The starting design was a 67-residue helical minibinder that lay with its second and third helices against the CI repressor from Enterobacterales.

Target: MNFGTGAKAAIERLVEAYGFKNRQALCDHLGVSKSTLANRYMRDSFPADWVIQAALETGVSLRWLATGEGPKFDDARNDVIAIPRQKLIDGKLYDSNYYMFDKAFLSDGLKDPVVILDGDITYIADRQFDEVVDGKWLVEIEGQTSIRDLARIPVEKIRVIGGSVDFDCFISDIIFIAKIIKLTISA

Starting design: RSVFEEMREEIENFPGLTPEERREFREDLARMEEVVRRGGFGNFDEDLRIVFQPLKQEYERRIEERQ

A model of the two together, with the target as the first chain:
Amino acid sequence: MNFGTGAKAAIERLVEAYGFKNRQALCDHLGVSKSTLANRYMRDSFPADWVIQAALETGVSLRWLATGEGPKFDDARNDVIAIPRQKLIDGKLYDSNYYMFDKAFLSDGLKDPVVILDGDITYIADRQFDEVVDGKWLVEIEGQTSIRDLARIPVEKIRVIGGSVDFDCFISDIIFIAKIIKLTISA
Amino acid sequence: RSVFEEMREEIENFPGLTPEERREFREDLARMEEVVRRGGFGNFDEDLRIVFQPLKQEYERRIEERQ
């Protein structure tokens, strides 16, 4: 019983979920001191915050992390879905694990959803779209990836908004990666 | 009403806690809420209730050991 639900067991599962060799590596990753982790470990102080963070960062089952019950990866059994997460930094996308989302929160009809982190803003986008329509898009222009507001204008052109300067270009000058569906701002 | 508001109410009504233990429990919940706010989307109410159980069991154990 205590092996499955105690803080010591949960911390060992955290080490495993991140693929670390030891608790020191976990401390380094979480940005906490050795004494902080050791105190939680020795006092059997359940690390609810670290468990949630690990589930979000690694995609490992929250139930397994918290209790040791169930499979380590089991997103097929819940009304939640794991959505790939990417960070947008200096014009480039980097894979950044997964978020777990309640399916009811997501819009109906999303085909290939992705989460994009751009500074303090978190975007939900769909990488499968039919037509380029007016709105906010994740695009690549001349090798640089960015989130821009786009407005179609006649003769196969687009006005690109949201950089240092607004400009017009041909639709063919733009690589469309995903349509932005929702956004939220971290406080 | 959010699951975190339900949990806050449960903490305030949790029998047998010292004032310091109740403050610690509130802080545990606040750290959970901050992580979800920063990184989670959608309704994870059932999943959060799963994580809350071992946390409650810790405080139940502290009360039991003190008695």

The binder's Met32, Val35 and Val51 gathered around the target's Ile52. Further along the third helix, Pro54 and Leu55 met the target's Phe46, and Arg61 formed a salt bridge with its Asp44. All structures and binding effects described here were computed, and none were measured.

The first step put phenylalanine in place of Val35, which touched the target's Asp49, Ile52 and Gln53, and aspartate in place of Asn43, which touched its Asp102. The prediction classed this mutant as strongly affinity-reducing. Phe35 left Asp49 and reached Leu56 and Tyr98, while Asp43 had no lasting partner. Either the ring's bulk or a new negative charge near Asp102 could have been responsible.

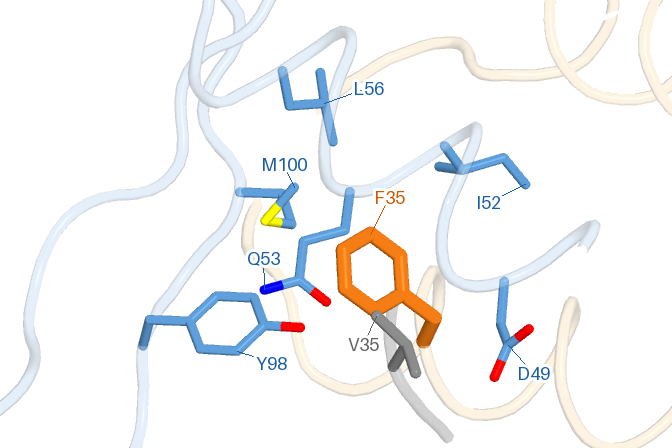
Phenylalanine in place of Val35 near Ile52, Gln53 and Tyr98, with the old side chain gray, the new one orange and target residues blue. Only one of the repeated predictions is pictured each time, with dashes for its possible hydrogen bonds; the text goes by what most predictions agree on, which may be fewer bonds.

Next came glutamate in place of Leu55, which rested on the target's Phe46. Modelled binding moved sharply downward. Glu55 only grazed Phe46 and Ala48, and the binder's Phe44 lost the target's Val80. A carboxylate, costly to strip of water, probably suited this nonpolar patch poorly.

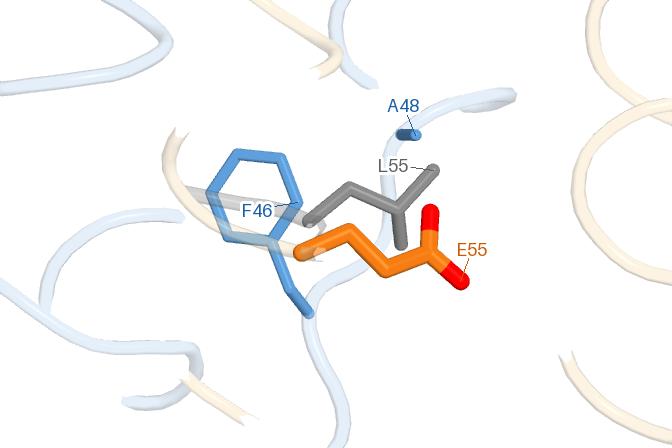
Glutamate in place of Leu55, with the target's Phe46 and Ala48.

Methionine in place of Phe41 altered a loop residue that lay against the target's Phe101 and Phe105. This edit was predicted to help binding and was carried forward. Met41 made no consistent target contact, so the contacts did not explain the gain.

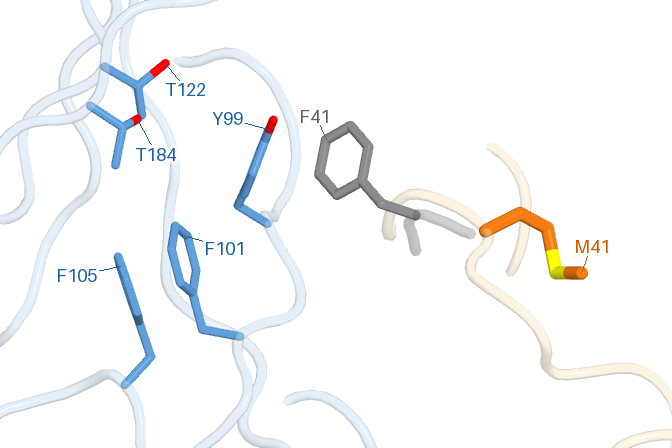
Methionine in place of Phe41, with the target's Phe101 and Phe105.

The following step combined glutamine in place of Pro54, then touching the target's Phe46 and Ala66, with tyrosine in place of Glu58, which touched its Ser45 and hydrogen-bonded to the Phe46 backbone. The variant improved predicted binding and became the running best. Gln54 added Thr67 to its partners, and Tyr58 lay on Asp44 and Ser45, giving up the hydrogen bond. The binder's Met41 also gained the target's Ile52, and Leu55 its Ala48. Replacing proline may have steadied the helix, though this step could not separate the edits.

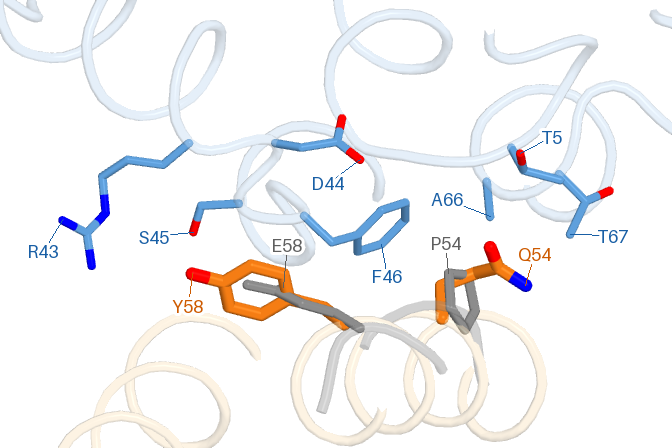
Glutamine in place of Pro54 and tyrosine in place of Glu58, with the target's Asp44, Ser45, Phe46, Ala66 and Thr67.

Isoleucine in place of Met32 changed a side chain nestled against the target's Ala48 and Ile52. The computed interaction was far weaker than that of the running best. Ile32 kept both partners, although Met41 lost Ile52. Perhaps a side chain branched near the backbone fitted less well than flexible methionine.

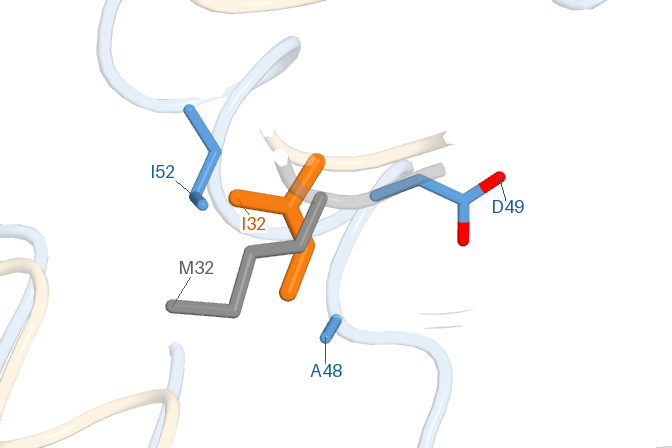
Isoleucine in place of Met32, with the target's Ala48, Asp49 and Ile52.

Asparagine in place of Gln54 shortened the residue spanning the target's Phe46, Ala66 and Thr67. This mutant was predicted to reduce affinity. Asn54 touched Thr5 and Phe46 and hydrogen-bonded to the Ala66 backbone, but no longer reached Thr67. Glutamine's extra length and greater helix preference probably mattered more than the new bond.

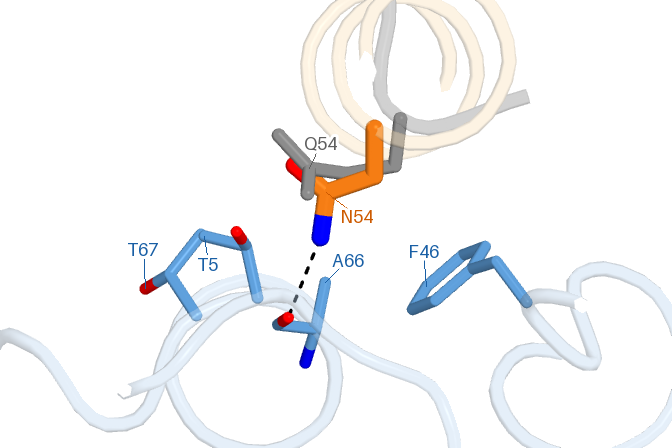
Asparagine in place of Gln54, with the target's Thr5, Phe46, Ala66 and Thr67.

Glutamate in place of Tyr58, whose ring covered the target's Asp44 and Ser45, restored the original residue. Per the model, binding moved neither up nor down, and tyrosine stayed. Glu58 touched Ser45 and recovered its hydrogen bond to Phe46. Since either residue served, the earlier paired gain seemed to come mainly from Gln54.

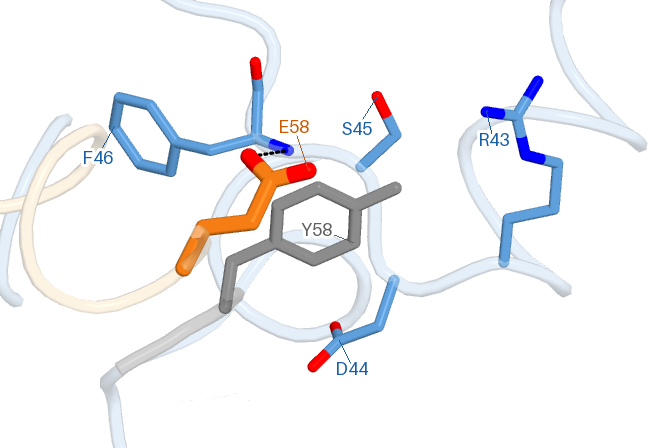
Glutamate in place of Tyr58, with the target's Asp44, Ser45 and Phe46.

Another step paired histidine in place of Arg37, whose backbone hydrogen-bonded to the target's Asn97, with isoleucine in place of Gln54, the neighbor of its Phe46, Ala66 and Thr67. Together they greatly hindered predicted binding. His37 held no stable contact, Ile54 traded Thr67 for Thr5, and the binder's Asp47 came near the target's like-charged Asp74. Losing Thr67 echoed the asparagine variant, but either edit could have done the damage.

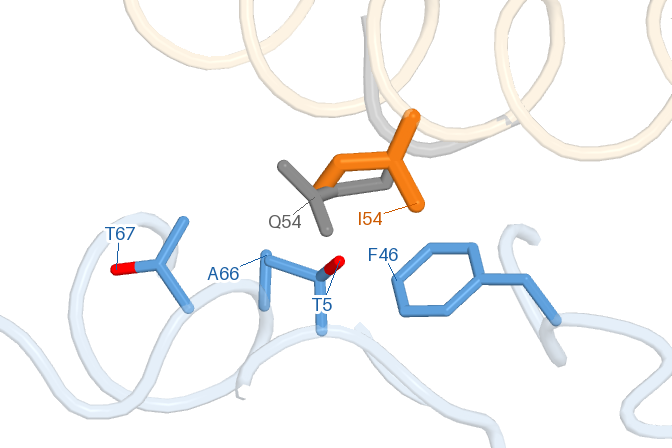
Isoleucine in place of Gln54, with the target's Thr5, Phe46, Ala66 and Thr67.

Glutamate in place of Asp28, which skimmed the target's Arg40, came with phenylalanine in place of Gly39, which lightly brushed its Leu56, Asn97 and Tyr98. The variant reduced modelled binding. Glu28 formed a salt bridge with Arg40 but approached the negative Asp49, Phe39 leaned on Gln53 and Leu56, and Met41 lost Ile52. Repulsion, or the loss of glycine's backbone freedom, may have outweighed the added contacts.

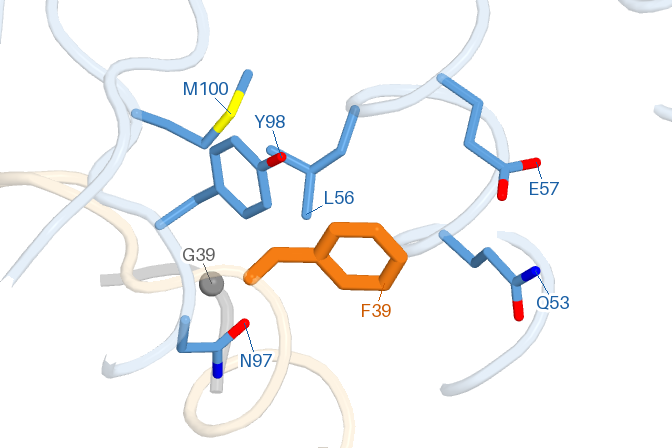
Phenylalanine in place of Gly39, with the target's Gln53, Leu56, Asn97 and Tyr98.

Proline in place of Asn43 changed a loop residue that by then had no regular partner. The predicted interaction matched that of the running best, which was kept. Pro43 met the target's Leu56 and Leu62, and the two chains' Val51 residues touched, but Met41 lost Ile52 and Leu56. One set of nonpolar contacts apparently replaced another.

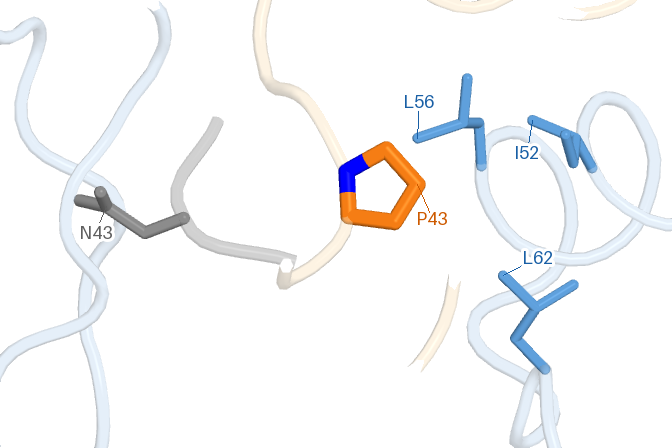
Proline in place of Asn43, with the old binder overlaid on the new pose beside the target's Ile52, Leu56 and Leu62.

Proline in place of Asn43 was then joined by alanine in place of Arg31, which touched the target's Asp49 and lay near its positive Arg40. The model classed the pair as affinity-neutral, and it was not adopted. The binder shifted, Ala31 still touched Asp49, and the binder's Glu46 formed a salt bridge with the target's Arg63. The proline's exchange of contacts recurred, and gains and losses again seemed to balance.

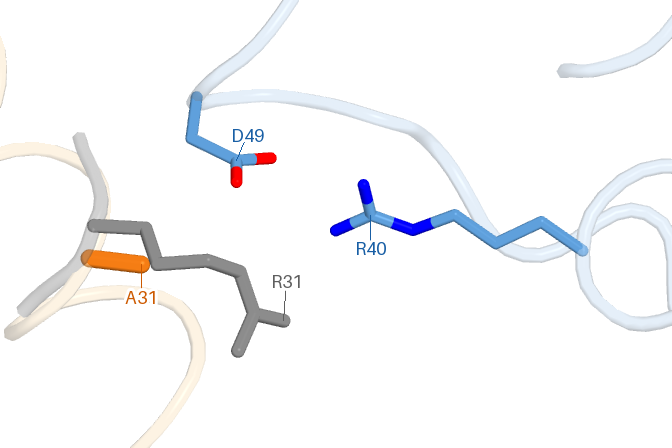
Alanine in place of Arg31, with the target's Arg40 and Asp49.

Valine in place of Leu29 trimmed a residue with no persistent target contact. Computed binding stayed about level, and leucine remained. Val29 was likewise out of contact, which probably explained the tolerance. Met41 lost Ile52 here too, suggesting that this contact was dispensable.

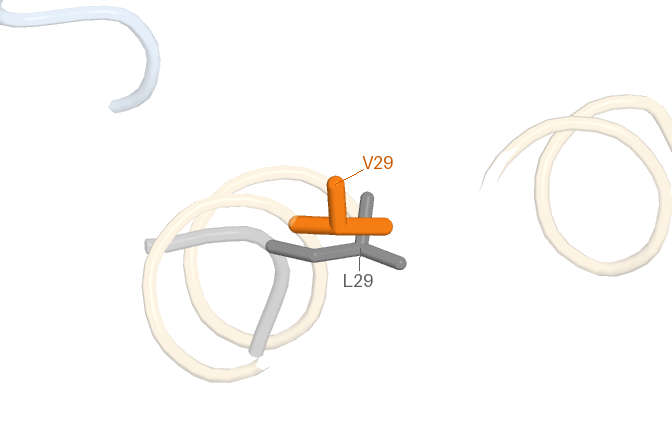
Valine in place of Leu29, with no target residue near enough to draw.

Glutamine in place of Arg38, in glancing contact with the target's Asn97 and Tyr98, accompanied tryptophan in place of Tyr58, which lay on its Asp44 and Ser45. These edits hindered binding in the prediction. Gln38 found no steady partner, while Trp58 kept both of tyrosine's and added a hydrogen bond to the Asp44 backbone. The contacts offered no clear cause.

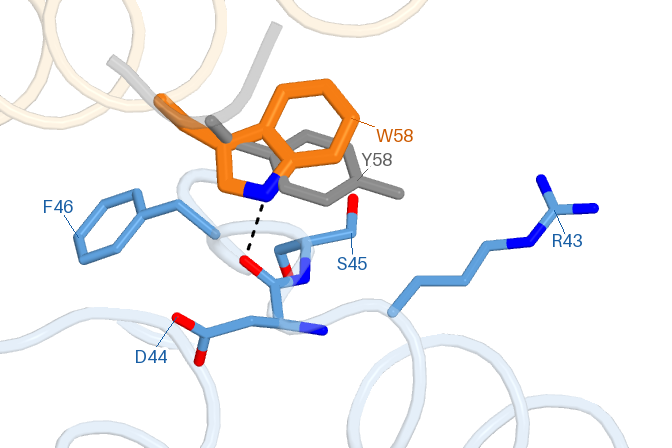
Tryptophan in place of Tyr58, with the target's Arg43, Asp44, Ser45 and Phe46.

Lysine in place of Asp28, at the fringe of the target's Arg40, was combined with histidine in place of Arg62, which sat near its like-charged Arg43. The variant cut predicted binding substantially. Lys28 hydrogen-bonded to Ser45, and His62 made no sustained contact. A positive charge near Arg40 may have been unfavorable, although neither edit was tested singly.

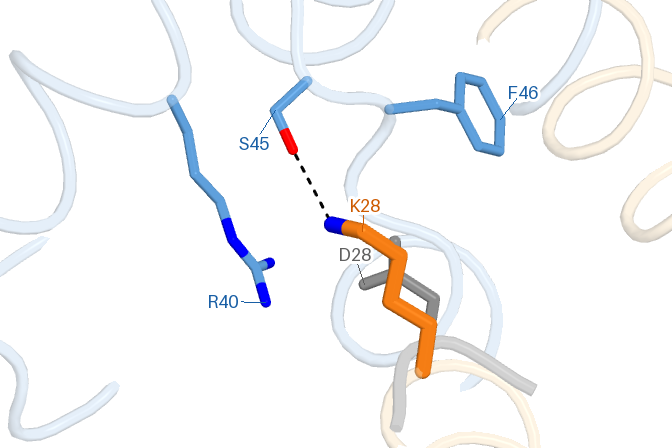
Lysine in place of Asp28, with the target's Arg40, Ser45 and Phe46.

Alanine in place of Arg31, the residue beside the target's Arg40 and Asp49, was also tried alone. The modelled interaction was about as strong as that of the running best, so arginine stayed. Ala31 retained the Asp49 contact. Relief of repulsion from Arg40 may have offset lost attraction to Asp49.

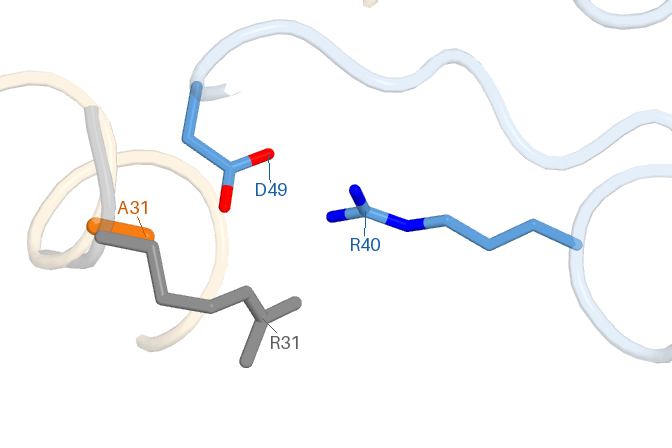
Alanine alone in place of Arg31, with the target's Arg40 and Asp49.

The best design overall carried methionine in place of Phe41, glutamine in place of Pro54 and tyrosine in place of Glu58. It was predicted to bind better than the start, with a confidently modelled interface.

Final design: RSVFEEMREEIENFPGLTPEERREFREDLARMEEVVRRGGMGNFDEDLRIVFQQLKQYYERRIEERQ

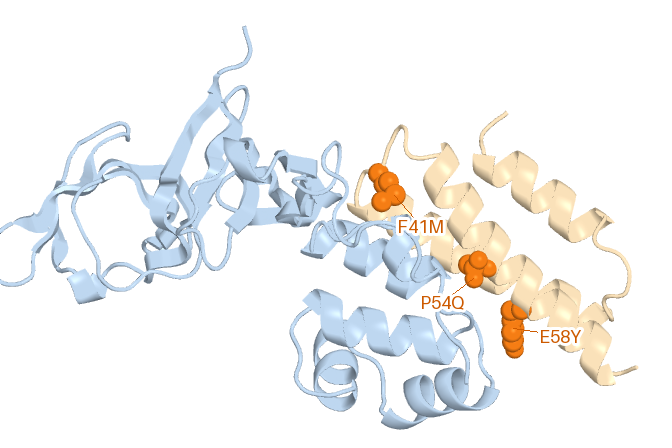
The final complex, with the target pale blue, the binder pale orange and side chains differing from the start as orange spheres.

The predictions favored nonpolar cover for the target's Phe46, Ala48 and Ile52, supplied by the binder's Met32, Val35, Val51 and Leu55, with methionine preferred over phenylalanine at binder position 41. They favored glutamine at 54, long enough to reach the target's Thr67, and accepted tyrosine or glutamate at 58, while Arg61 kept its salt bridge to the target's Asp44. Binder positions 29, 31 and 43 tolerated valine, alanine and proline, respectively. The clearest things to avoid were a negative charge at 55, branched isoleucine at 32 and the shorter asparagine at 54. Bulky rings at 35 and 39, tryptophan at 58 and changes at 28 were also suspect, though they fared poorly only alongside other edits.